# Editing an antibody Fv against UPF0212 protein FQU85_11945

The binder covered a helix, the neighbouring strands and the connecting loops of UPF0212 protein FQU85_11945, from Halobacteria. This surface was rich in acidic side chains, with a few exposed hydrophobic ones among them. VH lay mainly over the strands and VL along the helix.

Target sequence: MDRRVVLEAAVPVYDVDTADEAVRIAIAKTGDSLNPDLNYVDIGPATRECPNCGEPENAAFVAADEGLVALELELTVYNVERDEHAARIARSELGRHLADVPLAVLDVADA

Starting Fv: VH: QVQLQQPGAELVMPGASVKLSCKASGYTSTRSFYHWVKQRPGEGLEWIGEIMENYGLTNDNQKFKGKATLTVDKSSSTAYMQLSSLTSEDSAVYYCARALGKSEGSYEIAYWGQGTSVTVSS VL: DIQMTQSPSSLSASLGGKVTITCKASQDIKKLLAWYQHKPGKGPRLLIHYSSKLMPGIPSRFSGSGSGRDYSFSISNLEPVDIATYYCLQDLRGNTFGAGTKLELK

This is the structural model for those sequences.
């Protein structure tokens, strides 16, 4: 059974002035780190909402020309029986390419 | 193969509004952004703004604040741009476009529609 | 806002020749720059991204380079199909197109 796994990556960026710049650099840096082996991973800024009002929150925090960006990464893990196995495989595959980037599994669903 | 379908032309009255559509097909990612780009006759390309398909988060060129409103209908894979208070300056070709949303190509604008020609009658 | 200054505004060149187009950004854009080909009646076509990376299917006679604020785009061995207007685009902070370069044959 094939599973879609969604993870959040916490990506540090440097020499940035704004949250928008931080997001764009984080996406480019992460994509470069995953290529060519994992050139099919969906990448985007994390979608976050205020729990009280539902308004979108920015995926980046920037202070003193440094930033930390929350990215969502999605890939399909093929031929797995359990959600836990899919999550472990996805974290391991991404972790090999994204050194020192914290990864957290957000969701596992049928593909 | 990714395709973006736009109507070919719109004729509208000054002071009115128009809602342009952009229907996407062949996609595999919902984390990408739709983009809208204006080109007046004899002029270059001008970026209007972007909207994230999955969430509706926007980033707009300040020049078009109050002029252009971007929306997306995820269930139909259709992006919309509403242009308000139309004047002759709004007569242009309007392209919709979409970023790759994959690690291969990052967020570069890669897929383009053929454009909708908007004419604001005098 | 980041401004892009594209030069020249137009070019005439011979088949088989080489042309070079430049874009200068108002600030460091960290190689977040793309090049587009635009022909009348069609949507633009992405040729190069991240300053120098060719998109799949784009012939190697197209090339890009640059960093910081200064970027170049070249076409070698010009063919009739290369007649178009070319644009750079920065996407570090919003998106800004250069003014365009119209390429014509002599």
């Amino acid at each position: 059974m094939d599973r879609r796994v969604v993870l959040e990556a916490a990506v540090p960026v440097y020499d940035v002035d704004t949250a928008d710049e931080a997001v764009r650099i984080a996406i480019a840096k992460t994509g470069d780190s995953l290529n060519p082996d994992l050139n099919y991973v969906d990448i985007g800024p994390a979608t976050r909402e205020c729990p009280n009002c539902g308004e979108p929150e920015n995926a980046a925090f920037v202070a003193a020309d440094e930033g930390l960006v929350a990215l969502e990464l999605e890939l399909t893990v093929y031929n797995v029986e359990r959600d836990e196995h899919a999550a472990r495989i996805a974290r391991s595959e991404l972790g090999r390419h994204l050194a020192d980037v914290p990864l957290a599994v957000l969701d596992v669903a049928d593909a | 193969q990714v395709q973006l379908q736009q109507p070919g032309a719109e004729l509208v009255m000054p002071g009115a509004s128009v809602k342009l559509s952009c229907k996407a097909s062949g996609y595999t990612s919902t984390r990408s952004f739709y983009h809208w780009v204006k080109q007046r006759p004899g002029e270059g390309l001008e970026w209007i703004g972007e909207i994230m398909e999955n969430y509706g988060l926007t980033n707009d060129n300040q020049k078009f604040k109050g002029k252009a409103t971007l929306t997306v209908d995820k269930s139909s894979s259709t992006a919309y741009m509403q242009l308000s208070s139309l004047t002759s300056e709004d007569s242009a070709v309007y392209y919709c476009a979409r970023a790759l949303g994959k690690s291969e190509g990052s967020y570069e604008i890669a897929y383009w529609g053929q454009g909708t020609s908007v004419t604001v009658s005098s | 806002d980041i401004q892009m200054t594209q030069s020249p505004s137009s070019l005439s060149a011979s088949l088989g020749g080489k042309v070079t187009i430049t874009c200068k950004a108002s600030q460091d854009i960290k190689k977040l720059l793309a090049w587009y080909q635009h022909k009348p009646g069609k949507g633009p076509r992405l040729l190069i991204h991240y300053s120098s990376k060719l998109m799949p299917g784009i012939p190697s006679r197209f090339s890009g380079s640059g960093s910081g604020r200064d970027y170049s785009f070249s076409i070698s061995n010009l063919e009739p199909v290369d007649i178009a207007t070319y644009y750079c685009l920065q996407d570090l902070r919003g998106n800004t197109f250069g003014a365009g370069t119209k390429l014509e044959l002599k």

All structures and binding outcomes here came from computation, and none was measured. Numbering is sequential along each chain and follows no antibody scheme. Binder residues are prefixed VH or VL, and unprefixed residues belong to the target. Each step edited the incumbent, the best design so far.

## Step 1: VH E104R and VL K53R

VH E104, in CDR-H3, rested against N39, while VL K53, in CDR-L2, formed a salt bridge with D32. Once both became arginine, binding was expected to decrease relative to the incumbent.

Both arginines paired with D32, but VH F33 and VH M52 lost contact with P45. The extra charge pair may have drawn the Fv away from that hydrophobic patch. Neither edit was kept.

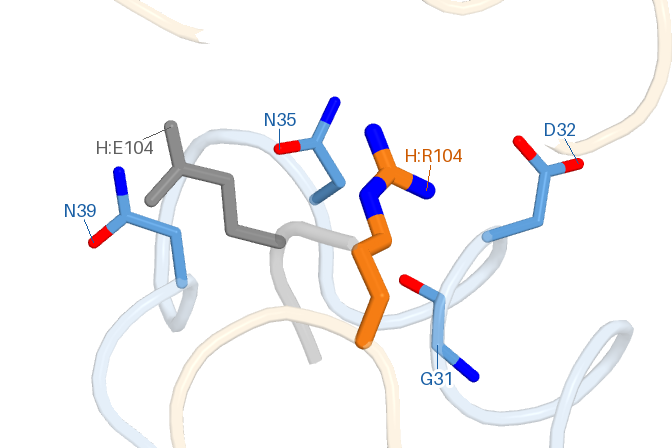
VH E104R is shown with the old side chain gray, the new one orange, and target G31, D32, N35 and N39 blue. Dashes in these pictures mark polar contacts in a single prediction; a bond that most other predictions lack is treated as absent in the text.

## Step 2: VL D91Y

VL D91, in CDR-L3, hydrogen-bonded through its backbone to R24 on the helix. With tyrosine there, the Fv was predicted to bind about as before.

The bond survived, as a backbone interaction can when the side chain changes. Contacts gained around V41 to I43 perhaps offset those lost at P45, E49 and P56. The incumbent stayed.

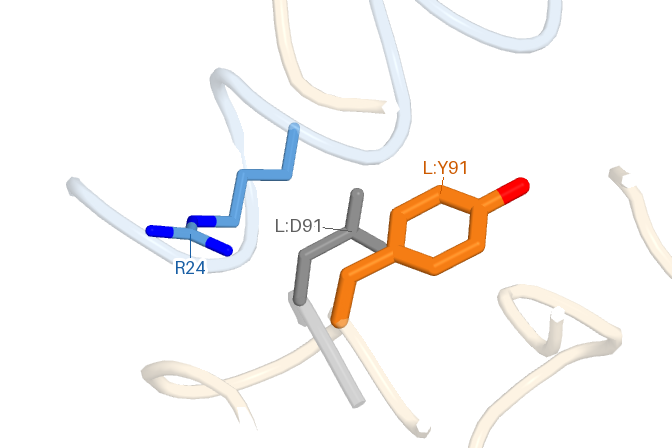
VL D91Y is shown beside target R24.

## Step 3: VL L92Y and VL N95F

In CDR-L3, VL L92 lay against E21 and I25, and VL N95 only grazed R24. The predicted change in binding for this pair was a large decrease.

The Fv could no longer be placed reliably on the target. Two added rings may have crowded the loop against the helix, but there were no dependable contacts to confirm this. Both edits were dropped.

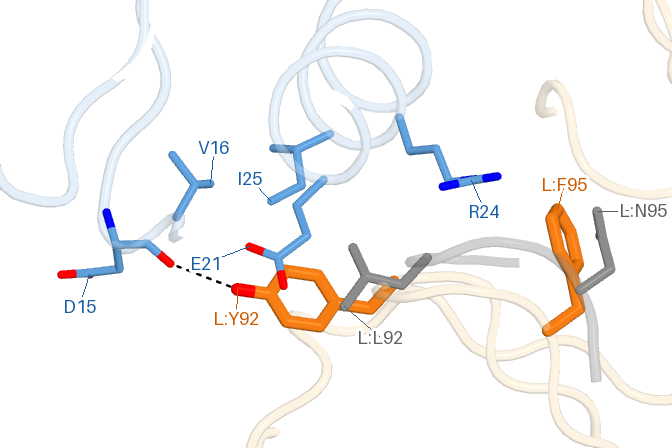
VL L92Y and VL N95F are shown with target D15, V16, E21, R24 and I25.

## Step 4: VH N54R

VH N54, in CDR-H2, had no consistent partner on the target. Put simply, arginine here made the modelled binder stick more tightly.

VH R54 formed a salt bridge with E74, and neighbouring VH Y55 engaged E72, although VH R31 lost its bridge to D42. The long, positive side chain probably helped by reaching an acidic patch that asparagine could not. This design became the incumbent.

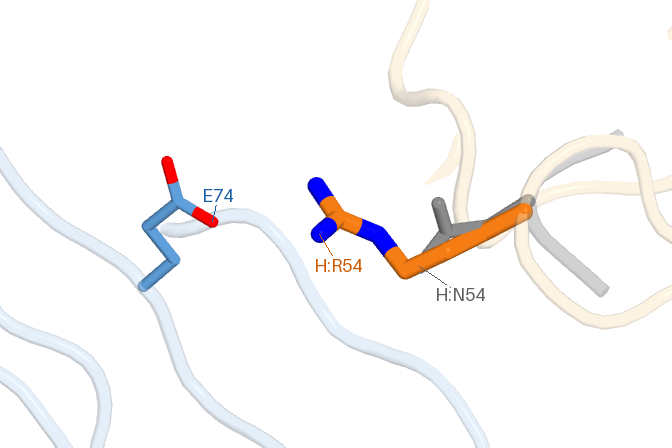
VH N54R is shown beside target E74.

## Step 5: VL L92Y

The leucine against E21 and I25 was now replaced without a second edit. Once this variant was considered, expected binding fell far below the incumbent's.

Again no trustworthy bound arrangement emerged, so tyrosine could do this without VL N95F. With the rest of CDR-L3 unchanged, the larger ring probably fitted poorly. Leucine was retained.

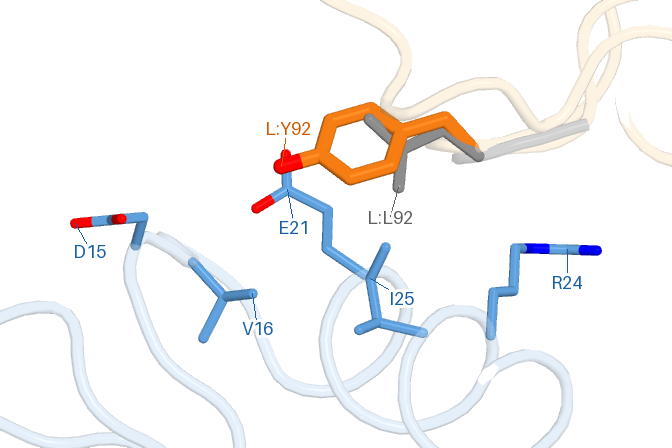
VL L92Y is shown with target D15, V16, E21, R24 and I25.

## Step 6: VH Y27H and VL D91Y

In the incumbent, VH Y27 of CDR-H1 hydrogen-bonded to D42, and VL D91 held R24 by a salt bridge as well as its backbone bond. Carrying both edits, the Fv was predicted to bind less readily.

VH H27 made no lasting contact, and VL Y91 kept only the backbone bond. Either lost polar interaction could have mattered, and the pair was discarded.

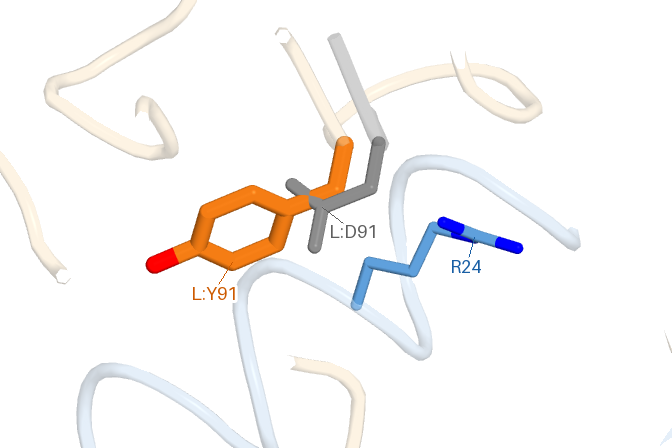
VL D91Y is shown with target R24.

## Step 7: VH L57K and VL K30D

VH L57, in CDR-H2, covered P45, T47, E57 and N58. VL K30, in CDR-L1, touched I25 and hydrogen-bonded to the D15 backbone. The computed effect on binding was a large decrease.

VH K57 merely brushed D20, VL D30 scarcely reached I25 and K29, and the bridge from VH R54 to E74 disappeared. Lost hydrophobic packing and a negative charge near D15 were both plausible causes. The incumbent stood.

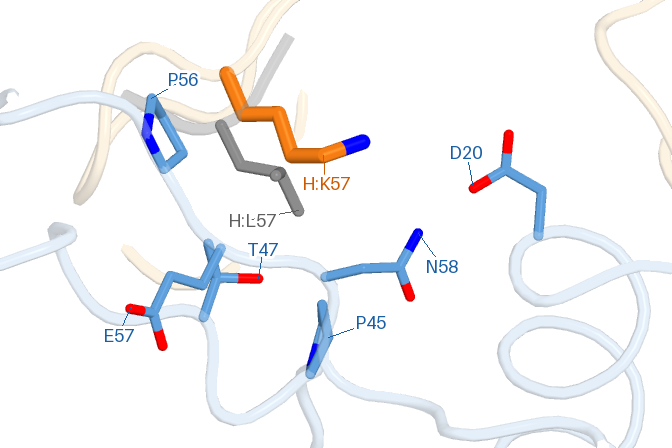
VH L57K is shown with target D20, P45, T47, P56, E57 and N58.

## Step 8: VH E104S and VL D91Y

VH E104 lay against N39 and shared a backbone hydrogen bond with it, while VL D91 paired with R24. In short, these edits were predicted to loosen the binder's hold.

VH S104 left N39 and only skimmed N35, and VL Y91 again kept the backbone bond without the salt bridge. Serine may have been too short to rest on N39, though its effect was not isolated. Neither edit was kept.

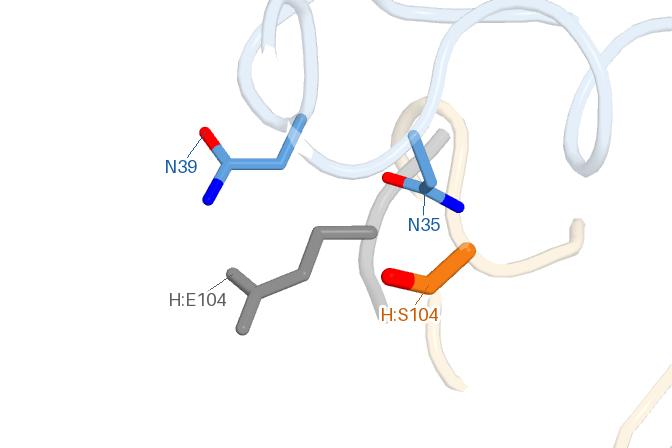
VH E104S is shown with target N35 and N39.

## Step 9: VH F33V

VH F33, in CDR-H1, sat against P45. Once valine took its place, binding was expected to weaken relative to the incumbent.

Valine made no stable contact, and CDR-H2 lost its salt bridge to E74 and hydrogen bond to E72. Aromatic rings pack well on proline, and valine probably lacked the reach. Phenylalanine stayed.

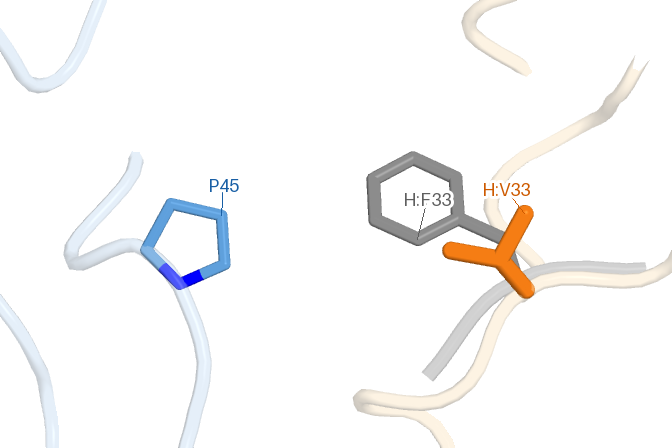
VH F33V is shown beside target P45.

## Step 10: VH R54K and VH E104V

VH R54 paired with E74, and VH E104 held N39 through packing and a backbone bond. So edited, the modelled Fv bound less readily.

VH K54 switched to E72, while VH V104 still touched N39 but lost the bond. VH F33 also left P45. Preserving charge and packing apparently did not preserve the geometry, though neither edit could be blamed alone. Both were dropped.

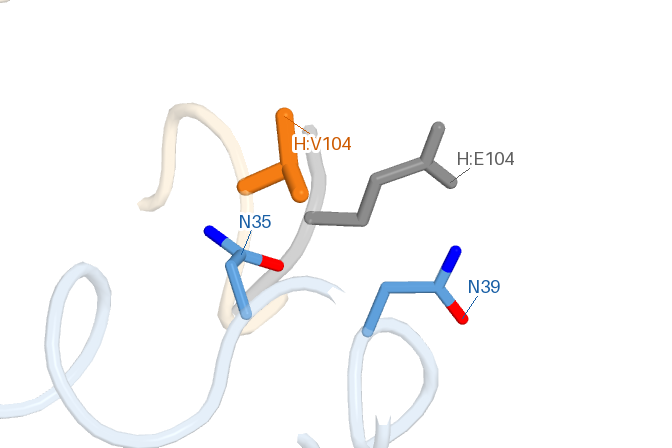
VH E104V is shown with target N35 and N39.

## Step 11: VL Q27M

VL Q27, in CDR-L1, made only glancing contact with E21. The predicted binding change for methionine was a decrease.

VL M27 found no regular partner, and distant VH L57 slipped from T47 and E57. The local contacts did not explain the result. Glutamine was retained.

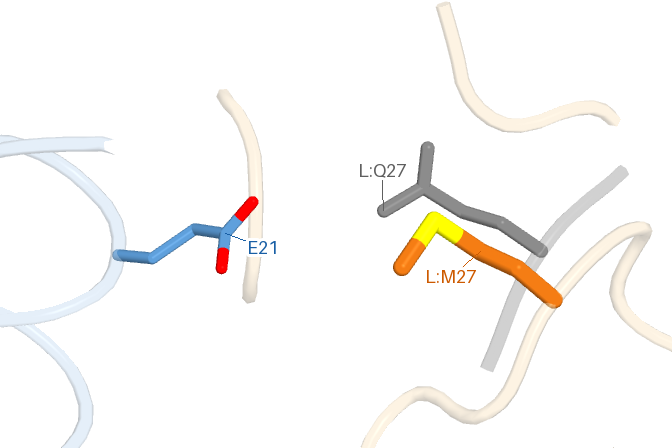
VL Q27M is shown beside target E21.

## Step 12: VL K30R and VL L92V

Both old residues touched I25, with VL K30 also bonding to the D15 backbone and VL L92 also meeting E21. Put simply, the edited binder was predicted to stick about as tightly as before.

VL R30 added a hydrogen bond to the Y14 backbone, while the smaller VL V92 kept I25 but lost E21. Gain and loss may have cancelled, and the incumbent remained.

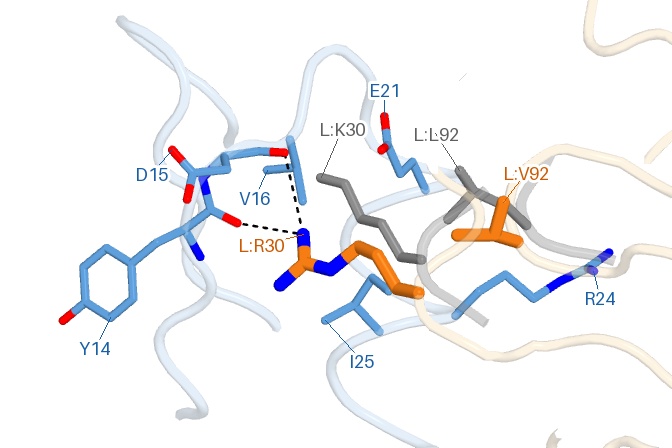
VL K30R and VL L92V are shown with target Y14, D15, V16, E21, R24 and I25.

## Step 13: VH F33Y

This edit added a hydroxyl to the ring resting on P45. With that variant considered, expected binding fell below the incumbent's.

Tyrosine hardly met P45, and VH L57 lost E57. An aromatic ring alone seemed insufficient, perhaps because the hydroxyl needed room or a polar partner. The edit was discarded.

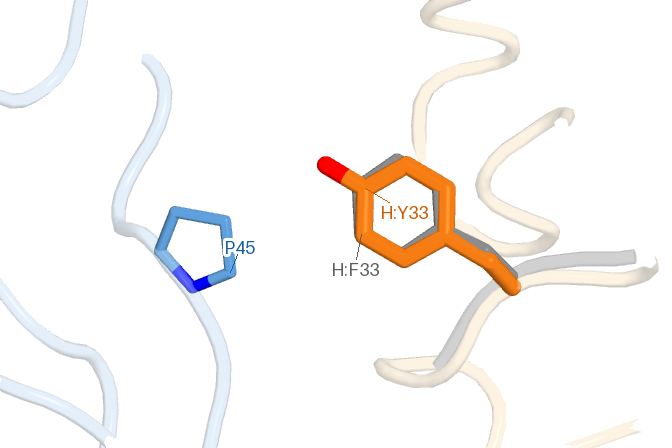
VH F33Y is shown beside target P45.

## Step 14: VH F33S

The same ring on P45 was exchanged for a small, polar serine. The resulting Fv was predicted to bind less readily.

Serine had no persistent contact, VH R54 moved from E74 to E72, and VH Y55 let go of E72. All three replacements weakened the P45 contact, suggesting that phenylalanine's size and nonpolar character both mattered. It was retained.

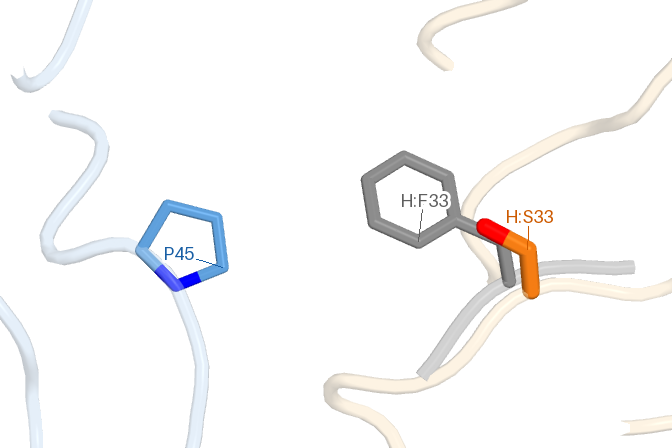
VH F33S is shown beside target P45.

## Step 15: VH R31T and VH E104R

VH R31, in CDR-H1, bridged E72 and E74 and lay along I43 and G44, while VH E104 held N39. The computed change in binding was a steep decrease.

No reliable placement of the Fv remained. Threonine could not replace arginine's salt bridges, which was a likely cause, but VH E104R may also have contributed. Neither was carried forward.

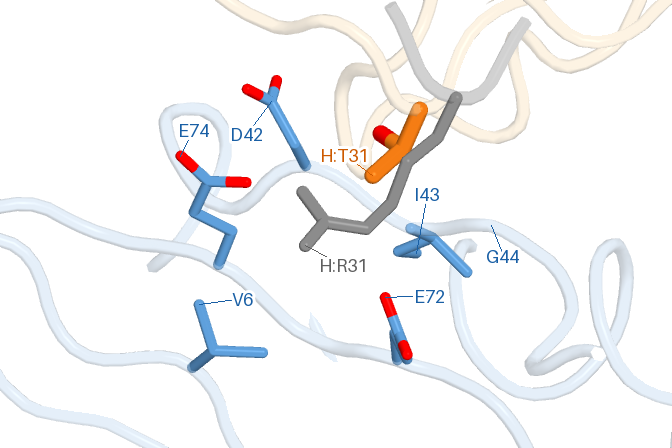
VH R31T is shown with target V6, D42, I43, G44, E72 and E74.

## Step 16: VH Y27A and VH G101D

VH Y27 hydrogen-bonded to D42, and VH G101, in CDR-H3, paired backbone to backbone with I43. In plain terms, the edits made the modelled binder stick far less tightly.

VH A27 lost contact, VH D101 gave up the I43 bond and only grazed D42, and VH K102 lost its salt bridge to D42. Aspartate probably brought unwelcome bulk and like charge to this strand, although the edits were not separated. Both were dropped.

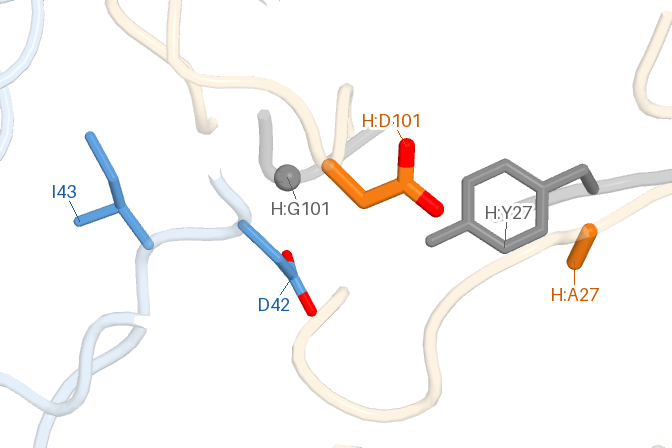
VH G101D and VH Y27A are shown with target D42 and I43.

## Step 17: VL D91Y and VL L92Y

VL D91 held R24 by a salt bridge and a backbone bond, and adjacent VL L92 lay on E21 and I25. Once both became tyrosine, binding was expected to increase over the incumbent.

VL Y91 kept only the backbone bond, while VL Y92 preserved leucine's packing and added a hydrogen bond to E21. VH T30, VH R31 and VH K102 gained contacts with D42, although VH G101 lost its bond to I43.

VL L92Y alone had fared far worse on this same incumbent, and VL D91Y alone had been neutral on the starting design. The edits therefore appeared to cooperate, perhaps because VL Y91 settled the loop so that the second ring fitted. Both were kept.

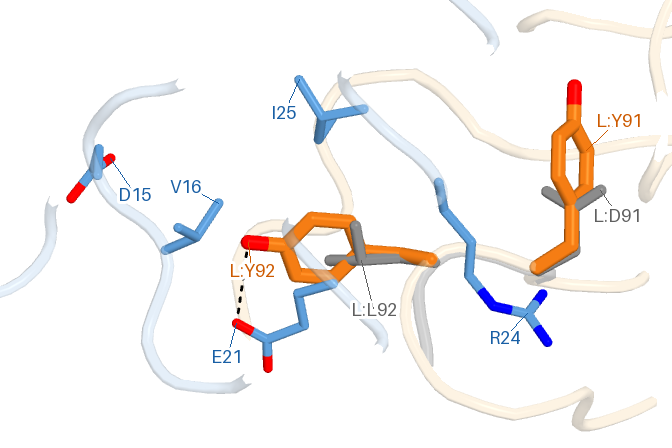
VL L92Y and VL D91Y are shown with target D15, V16, E21, R24 and I25.

## The edits taken together

The best design carried VH N54R, VL D91Y and VL L92Y. It was predicted to bind far better than the starting Fv, and its interface was modelled with confidence.

Final Fv: VH: QVQLQQPGAELVMPGASVKLSCKASGYTSTRSFYHWVKQRPGEGLEWIGEIMERYGLTNDNQKFKGKATLTVDKSSSTAYMQLSSLTSEDSAVYYCARALGKSEGSYEIAYWGQGTSVTVSS VL: DIQMTQSPSSLSASLGGKVTITCKASQDIKKLLAWYQHKPGKGPRLLIHYSSKLMPGIPSRFSGSGSGRDYSFSISNLEPVDIATYYCLQYYRGNTFGAGTKLELK

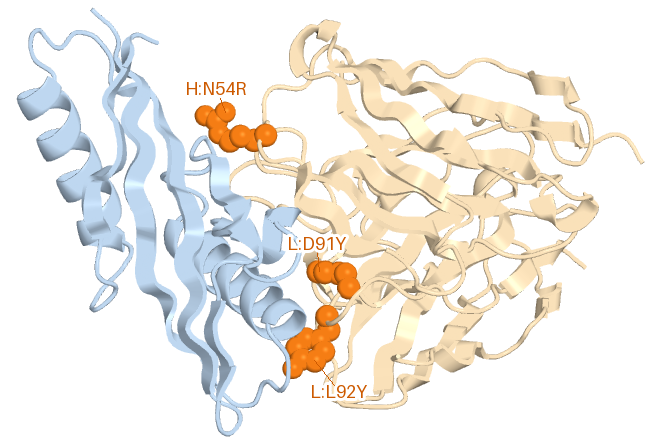
The whole complex is shown with the target pale blue, the binder pale orange, and the side chains from VH N54R, VL D91Y and VL L92Y as orange spheres.

On the strands, the predictions favored long, positive side chains at VH R31 and VH R54, facing E72 and E74. Around P45 they favored hydrophobic residues, with VH M52 and VH L57 supplying the final packing. VH F33 outperformed valine, tyrosine and serine, although it was not among the final contacts. In CDR-H3, the small, polar VH S103 bonded to the stretch from N35 to V41, and no variant replacing VH E104 helped.

On the helix, the favored arrangement placed acidic VH E50 against R24, basic VL R93 against E21, and tyrosines together at VL 91 and VL 92, with a positive residue at VL 30 near D15. The predictions argued against tyrosine at VL 92 without its neighbour, and against VL Q27M. From paired edits only, they also discouraged removing VH R31, putting a charge at VH 57, or adding aspartate at VL 30 or VH 101, beside the target's own acids.